Binder design against an Actinomycetota Coenzyme Q-binding protein COQ10 START domain-containing protein

Target sequence: MKQTVELTIKANSEMVFNAFRDLENYIQWLGFIDSISPVANENGDLSWIVVLQSQLGPFTRMKKLRMVKNSEVANSSINFSRVELDEKEHSSWNLEVMCQRVSDDSTRVKLTVSYSGKFWSRPLEVAFNSQVEDAKIRLKQYFE

Starting minibinder: NILEELAATLSPEDRALLERVLRYVRRRLRRMAREGASPEEVARFRQEARLFIFLGFADGPDYETKITDEQ

The predicted pose of the binder on its target:
């Protein structure tokens, strides 16, 4: 699965990039996250523990992911990916963020989410897109 | 069909839990029908249920997860 989200934010491109380069900030924009905690890494790699939370009526499920920043090009792009430290096989998650200056007070952001698991479906894509639209509103409120 | 494939990857405990979730979904849909819920309300609930099942059950247990009943 690969989903691309684009929006234009009325804010300076350096300010926008600096917000997106720290995964901890995403808790303010995404509704299905319980917590994001940075983790010290012995080799200087930046990583976070992300706890996903979902609820349906009386049911609550939580899933823990370890995400690392595996690349960054200043004021242009960032890539985060799932890297676990256990010996188990895990699905891949990848988030690519691209920022492009439109003007002094306007920035285009392109987010690409990738998932390798086999249970992605069109009905699930519809449900995910609803969450994406909610996130866009929160992103604009955060910056504007 | 995709739910059967998903269930086959789950532990016995998680499979039993998924069955409880599916029973809840069916009960809720029947109640919404009796109460005259709009097509939009039904679609939103179905979307929430699909996302919950995906986030809570897909790819098996990557880490410890828990389900709590609402009080």
């Amino acid at each position: 699965m690969k989903q691309t989200v684009e929006l234009t934010i009325k804010a300076n491109s350096e300010m926008v990039f600096n917000a997106f380069r720290d995964l901890e900030n995403y808790i303010q924009w995404l509704g299905f996250i319980d917590s994001i905690s940075p983790v010290a890494n012995e080799n200087g790699d930046l990583s976070w523990i992300v706890v996903l939370q979902s609820q349906l009526g009386p049911f609550t499920r939580m899933k823990k992911l370890r995400m690392v920043k595996n690349s960054e090009v200043a004021n242009s792009s960032i890539n985060f990916s799932r890297v676990e430290l256990d010996e188990k096989e895990h699905s891949s998650w990848n988030l690519e963020v691209m920022c492009q200056r439109v003007s002094d007070d306007s920035t285009r952001v392109k987010l690409t989410v990738s998932y390798s698991g086999k249970f992605w479906s069109r009905p699930l894509e519809v449900a995910f897109n609803s969450q994406v639209e909610d996130a866009k509103i929160r992103l604009k409120q955060y910056f504007e | 069909n995709i739910l059967e494939e998903l269930a086959a990857t789950l532990s016995p405990e998680d499979r039993a839990l998924l069955e409880r979730v599916l029973r809840y979904v069916r009960r809720r849909l029947r109640r919404m029908a009796r109460e005259g819920a709009s097509p939009e309300e039904v679609a939103r609930f179905r979307q929430e249920a699909r996302l919950f099942i995906f986030l809570g059950f897909a790819d098996g247990p990557d880490y410890e997860t828990k389900i709590t009943d609402e009080q």

All structures and binding effects described here were predicted by computation, and none is an experimental measurement.

Round 1. p.Val25Ile + p.Phe45Met + p.Lys66Arg left predicted affinity about the same, and the starting design was retained. In the binder's second helix, Ile25 packed against target Leu56, which valine had only grazed, while in the third helix Met45 lost phenylalanine's contact with that leucine. Arg66, in the binder's strand, lay against target Thr60 and formed a backbone hydrogen bond with it. Gains and losses may have cancelled.

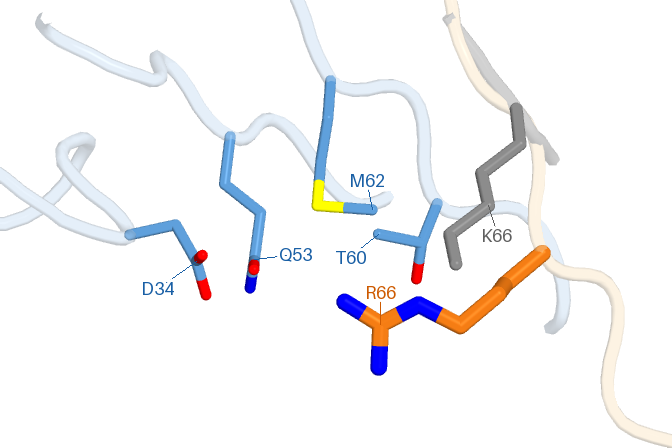
p.Lys66Arg near target Thr60 and Met62, with the old binder overlaid on the new pose, the old side chain gray, the new one orange and target residues blue. Only one of the repeated predictions is pictured each time, with dashes for its possible hydrogen bonds; the text goes by what most predictions agree on, which may be fewer bonds.

Round 2. p.Arg50Ala + p.Asp59Ile + p.Asp62Pro raised predicted affinity, and this became the best design so far. Binder Asp59, in the loop after the third helix, had hydrogen-bonded to target Ser91 and Tyr115. Isoleucine instead packed against target Leu52, Leu65 and Trp93, a hydrophobic group well suited to a nonpolar side chain. Binder Ala50 kept arginine's contact with target Pro123 and added Leu124, while binder Pro62 made only glancing contacts. Better hydrophobic burial was a plausible cause, though no mutation was tested alone.

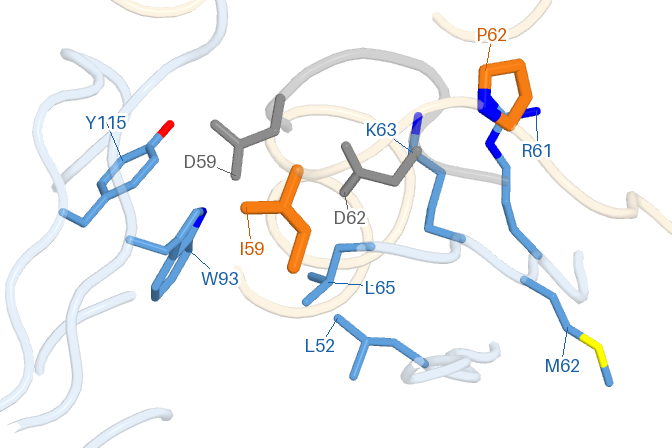
p.Asp59Ile + p.Asp62Pro near target Leu52, Lys63, Leu65 and Trp93, with the old binder overlaid on the new pose.

Round 3. With p.Glu13Ala + p.Pro61Gly + p.Tyr63Ser, predicted affinity was higher, and the variant became the best design so far. Binder Tyr63, in the strand, had packed against target Val51 and Met62 through Lys64; serine kept the Lys63 contact and hydrogen-bonded to target Arg61. Binder Gly61 bonded through its backbone to target Lys63, and the backbone pairing with Lys64 passed from binder position 61 to Pro62. Glycine's flexibility may have let the loop settle more comfortably. Binder position 13 made no lasting contact in either form.

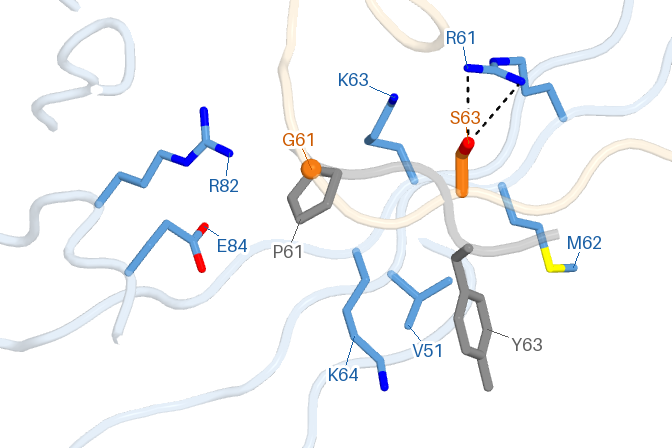
p.Tyr63Ser + p.Pro61Gly beside target Val51, Arg61, Met62, Lys63 and Lys64.

Round 4. p.Glu48Phe + p.Leu51Gln + p.Phe54Ile, all in the third helix, gave much lower predicted affinity and was discarded. Binder Phe54 had nestled among target Trp93, Tyr115, Phe119, Trp120 and Leu124, but isoleucine reached only Trp120 and Leu124. Binder Gln51 kept leucine's contacts and added a hydrogen bond to target Ser130, while binder Phe48 largely lost touch with target Leu56. An underfilled aromatic pocket seemed the likeliest cause.

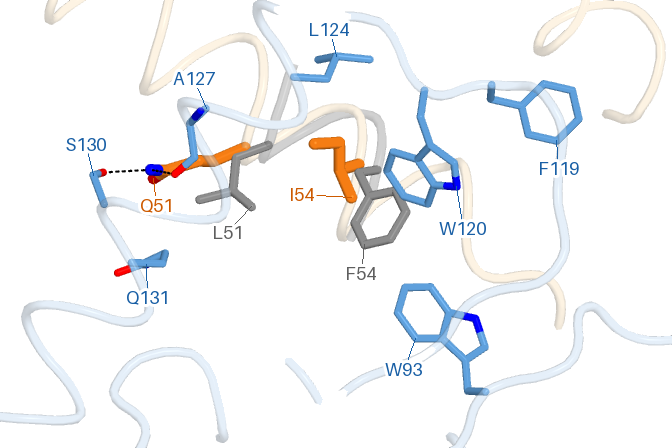
p.Phe54Ile + p.Leu51Gln with target Trp93, Phe119, Trp120, Leu124 and Ser130.

Round 5. Predicted affinity was lower with p.Ile2Val + p.Asp14Tyr + p.Leu51Val, so the best design so far stood. Binder Val2, in the first helix, still touched target Phe119. Binder Tyr14, in the second, could not replace aspartate's salt bridge to target Arg61, and binder Val51 lost leucine's packing on target Ala127 and Gln131. Either the missing charge or the shorter reach could have been responsible.

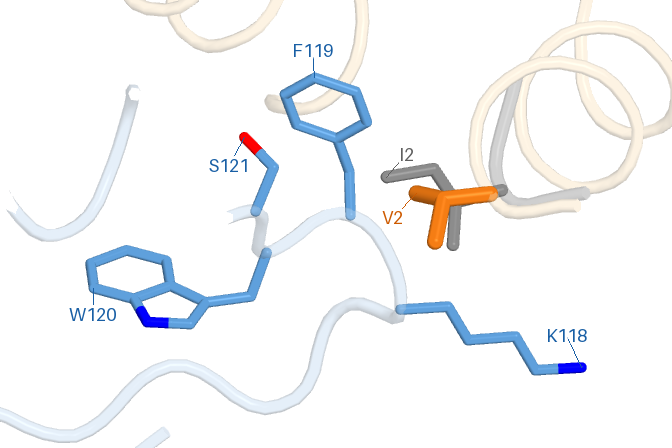
p.Ile2Val beside the target loop from Lys118 to Ser121.

Round 6. p.Ile2Gln + p.Met32Leu + p.Glu64Lys made no clear difference to predicted affinity and was not kept. Binder Gln2 preserved the contact with target Phe119 and hydrogen-bonded to the backbone of Lys118 and Trp120. Such bonds may gain little when they merely replace bonds to water. Binder position 32 remained without a steady contact, and binder Lys64 paired with target Met62 through the backbone, as glutamate had.

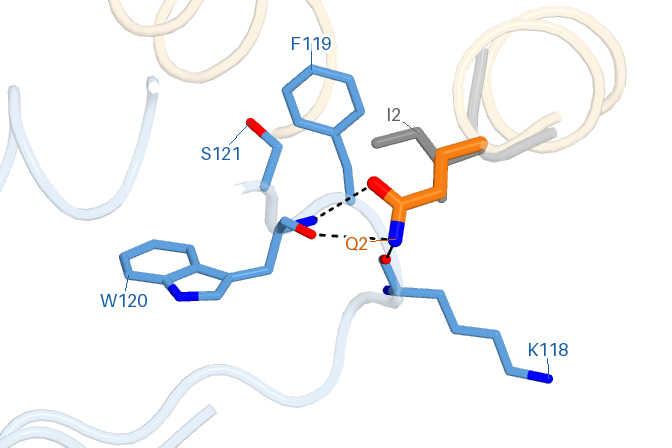
p.Ile2Gln with target Lys118, Phe119 and Trp120.

Round 7. For p.Ile2Gln + p.Val25Ile + p.Asp69Pro, predicted affinity was essentially unchanged, and nothing was carried forward. Binder Gln2 made the same hydrogen bonds and also leaned on target Trp120. Binder Ile25 again reached target Leu56, while position 69, in the binder's tail, had no stable contact before or after. Additional contacts evidently did not guarantee a better prediction.

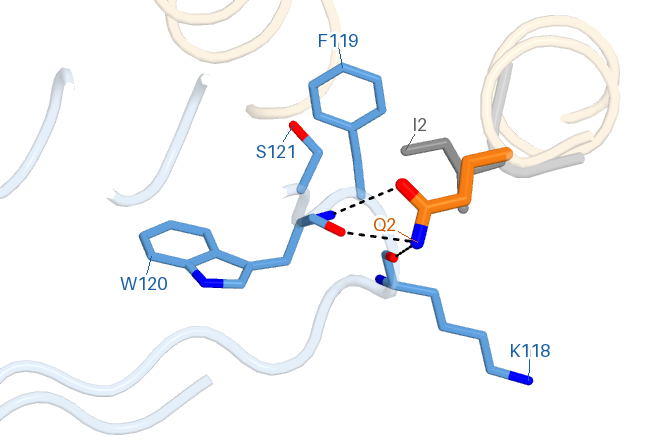
p.Ile2Gln next to target Lys118, Phe119, Trp120 and Ser121.

Round 8. p.Ile2Gln + p.Glu48Arg + p.Glu64Lys held predicted affinity about level and was set aside. Binder Gln2 and Lys64 behaved as in round 6, and binder Arg48 only brushed target Leu56, against which glutamate had packed. The tolerance of both charge reversals suggested that neither glutamate supplied an important electrostatic interaction.

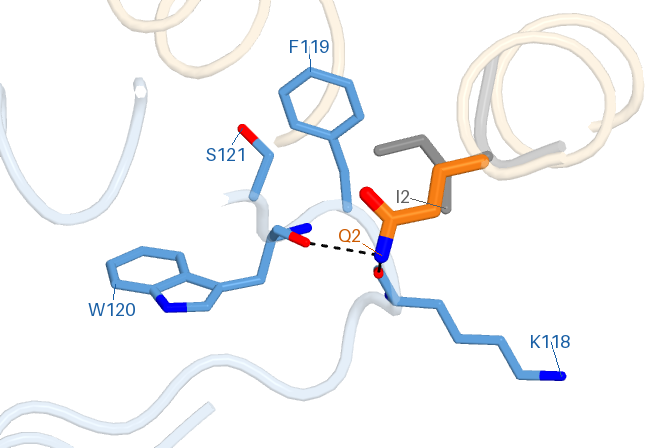
p.Ile2Gln alongside target Lys118 through Ser121.

Round 9. Predicted affinity hardly moved with p.Glu48Lys + p.Glu64Trp + p.Lys66Glu, leaving the best design so far in place. Binder Lys48 preserved the contact with target Leu56. Binder Trp64 and Glu66 kept their backbone bonds to target Met62 and Thr60, respectively, and tryptophan added packing on Met62. Strand pairing uses main-chain atoms, which probably explained why such different side chains were accepted.

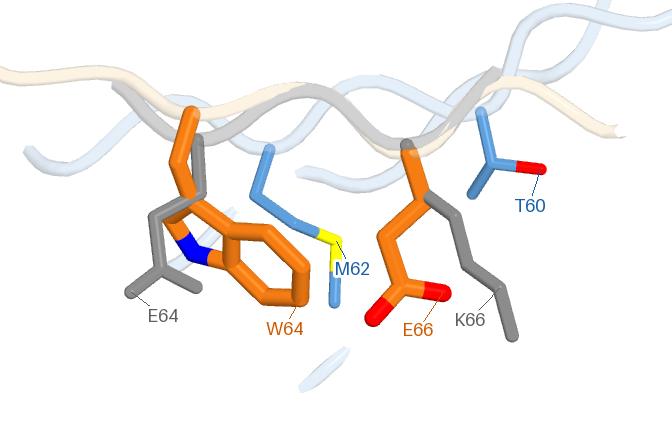
p.Glu64Trp + p.Lys66Glu opposite target Thr60 and Met62.

Round 10. p.Leu6Gln + p.Phe54Ile + p.Ile59Leu lowered predicted affinity and was dropped. Binder Ile54 picked up target Phe128 but again lost Trp93, Tyr115 and Phe119. Binder Leu59 kept isoleucine's contacts with target Lys63 and Trp93 and added Leu65. Binder Gln6 stayed on target Phe119 and bonded to the Lys118 backbone. Since those two preserved their contacts, suspicion fell on the missing ring at position 54.

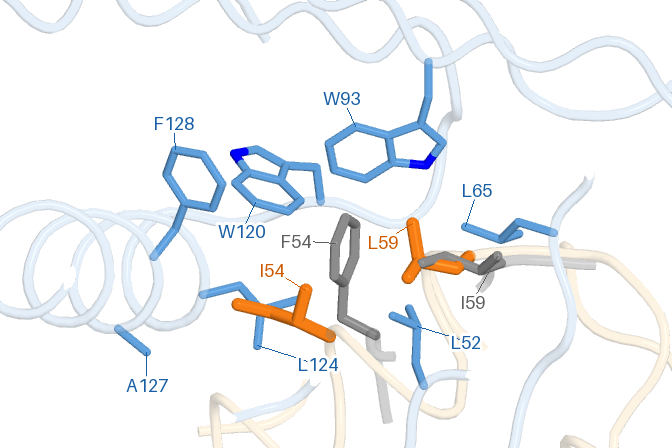
p.Phe54Ile + p.Ile59Leu among target Leu65, Trp93, Trp120, Leu124 and Phe128.

Round 11. p.Gln47Leu + p.Ile59Asp + p.Gly60Ser also came out lower in predicted affinity and was not adopted. Restoring binder Asp59 gave a salt bridge to target Arg82 and hydrogen bonds to Ser91 and Tyr115, but removed packing on Trp93. Binder Ser60 added a bond to target His90, and binder Leu47 touched target Pro123 and Val126 as glutamine had. In keeping with round 2, the polar bonds may not have repaid the cost of stripping water from a carboxylate.

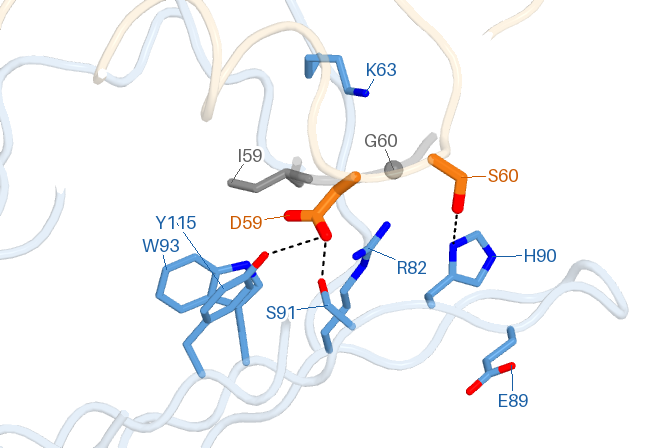
p.Ile59Asp + p.Gly60Ser with target Arg82, His90, Ser91, Trp93 and Tyr115.

Round 12. Lower predicted affinity followed p.Leu6Gln + p.Gln47Trp + p.Ile59Gln, and the best design so far was retained. Binder Gln59 packed against target Lys63, Leu65 and Trp93 and hydrogen-bonded to Arg82 and Trp93, but lost isoleucine's backbone bond to Lys63. Binder Trp47 added target Ala127, and binder Gln6 remained on target Phe119. The contacts gave no clear explanation, although placing polar amides against hydrophobic surfaces may have been costly.

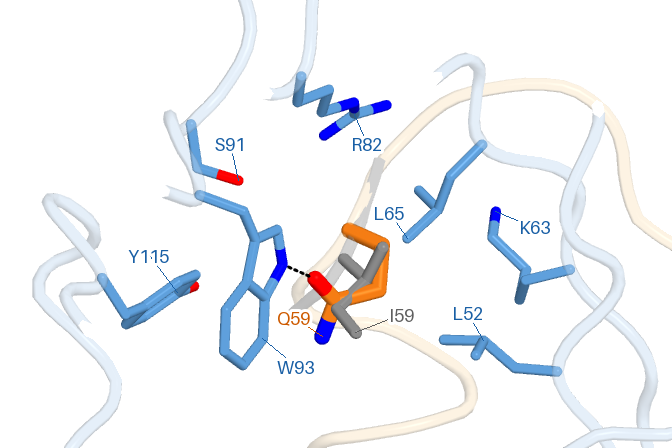
p.Ile59Gln near target Lys63, Leu65, Arg82 and Trp93.

Round 13. p.Phe52Ala + p.Phe54Tyr + p.Ile67Leu yielded lower predicted affinity and was discarded. Binder Phe52 had spread across target Ser54, Gln55, Leu56, Phe59 and Arg61; alanine made only a backbone bond to Ser54. Binder Tyr54 gained target Phe128 but lost Trp93, Phe119 and Trp120, perhaps because its hydroxyl was hard to accommodate. Binder Leu67 still touched target Phe59. Either aromatic replacement could have caused the decline.

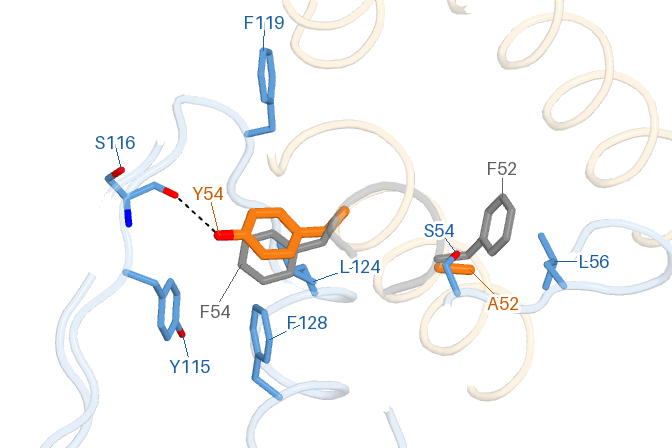
p.Phe54Tyr + p.Phe52Ala with target Ser54, Leu56, Tyr115, Leu124 and Phe128.

Round 14. Predicted affinity fell with p.Leu6Phe + p.Asp14Gly + p.Lys66Met, which was not kept. Binder Phe6 took over leucine's contact with target Phe119, though binder Ile2 lost its own. Binder Met66 kept the backbone pairing with target Thr60 and added packing. Binder Gly14 abolished the salt bridge to target Arg61, echoing round 5, and glycine may also have destabilized the helix.

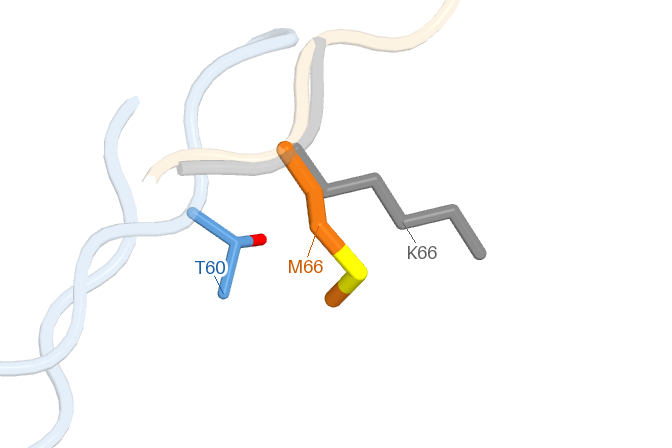
p.Lys66Met beside target Thr60.

Round 15. p.Val25Ile + p.Phe52Trp + p.Phe54Leu gave far lower predicted affinity and was set aside. Binder Trp52 retained phenylalanine's contacts and added hydrogen bonds to the backbone of target Ser54 and Phe59, while binder Ile25 packed on target Leu56 as in earlier neutral rounds. Binder Leu54 reached only target Trp120 and Leu124. This again implicated the aromatic pocket, although a penalty from the bulkier Trp52 could not be excluded.

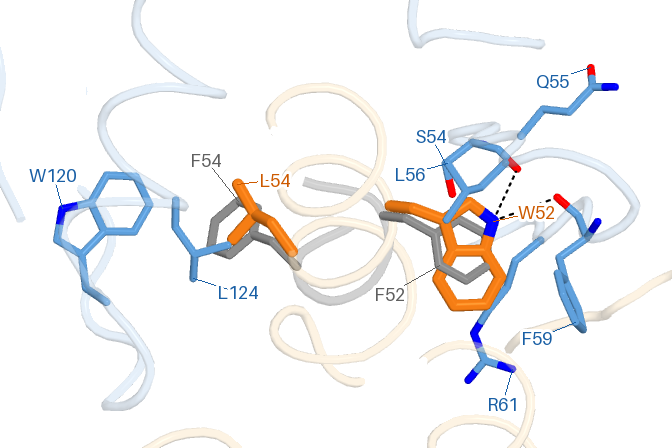
p.Phe52Trp + p.Phe54Leu with target Ser54, Leu56, Phe59, Trp120 and Leu124.

Round 16. p.Arg20Met + p.Leu51Phe + p.Ile67Val produced similar predicted affinity and did not displace the best design so far. Binder Met20 and Val67 both maintained packing on target Phe59. Binder Phe51 kept target Ala127 and Gln131 and added Phe32, but binder Phe54 lost touch with target Trp120. The larger side chain appeared to fit without net benefit.

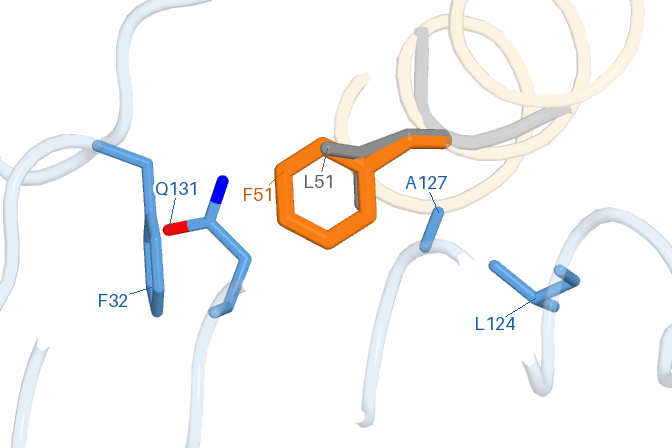
p.Leu51Phe near target Phe32, Leu124, Ala127 and Gln131.

The best design overall came from round 3 and carried p.Glu13Ala + p.Arg50Ala + p.Asp59Ile + p.Pro61Gly + p.Asp62Pro + p.Tyr63Ser. Its predicted affinity was higher than the starting design's, and its interface was modelled with confidence.

Final sequence: NILEELAATLSPADRALLERVLRYVRRRLRRMAREGASPEEVARFRQEAALFIFLGFAIGGPSETKITDEQ

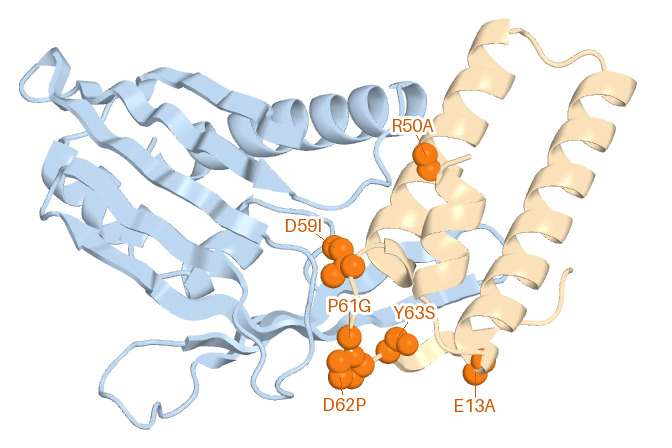
The final complex, with the target pale blue, the binder pale orange and side chains that differ from the start as orange spheres.

The predictions favored a hydrophobic core flanked by polar attachments, though grouped mutations left individual contributions uncertain. The most consistent preference was for phenylalanine at binder position 54, in the pocket around target Trp93, Tyr115 and Trp120. Also favored were an aromatic ring at binder position 52, against target Leu56 and Phe59, a sizeable nonpolar side chain at 51, and isoleucine at 59 against target Trp93. Binder Asp14 supplied the negative charge for target Arg61, while Ala50, Gly61, Pro62 and Ser63 arrived with predicted gains. Binder positions 64 and 66 paired through their backbones and tolerated varied side chains.

The changes to avoid, on these predictions, were replacing binder Phe54, shrinking positions 51 or 52, removing the charge at 14, and making 59 polar for the sake of extra hydrogen bonds.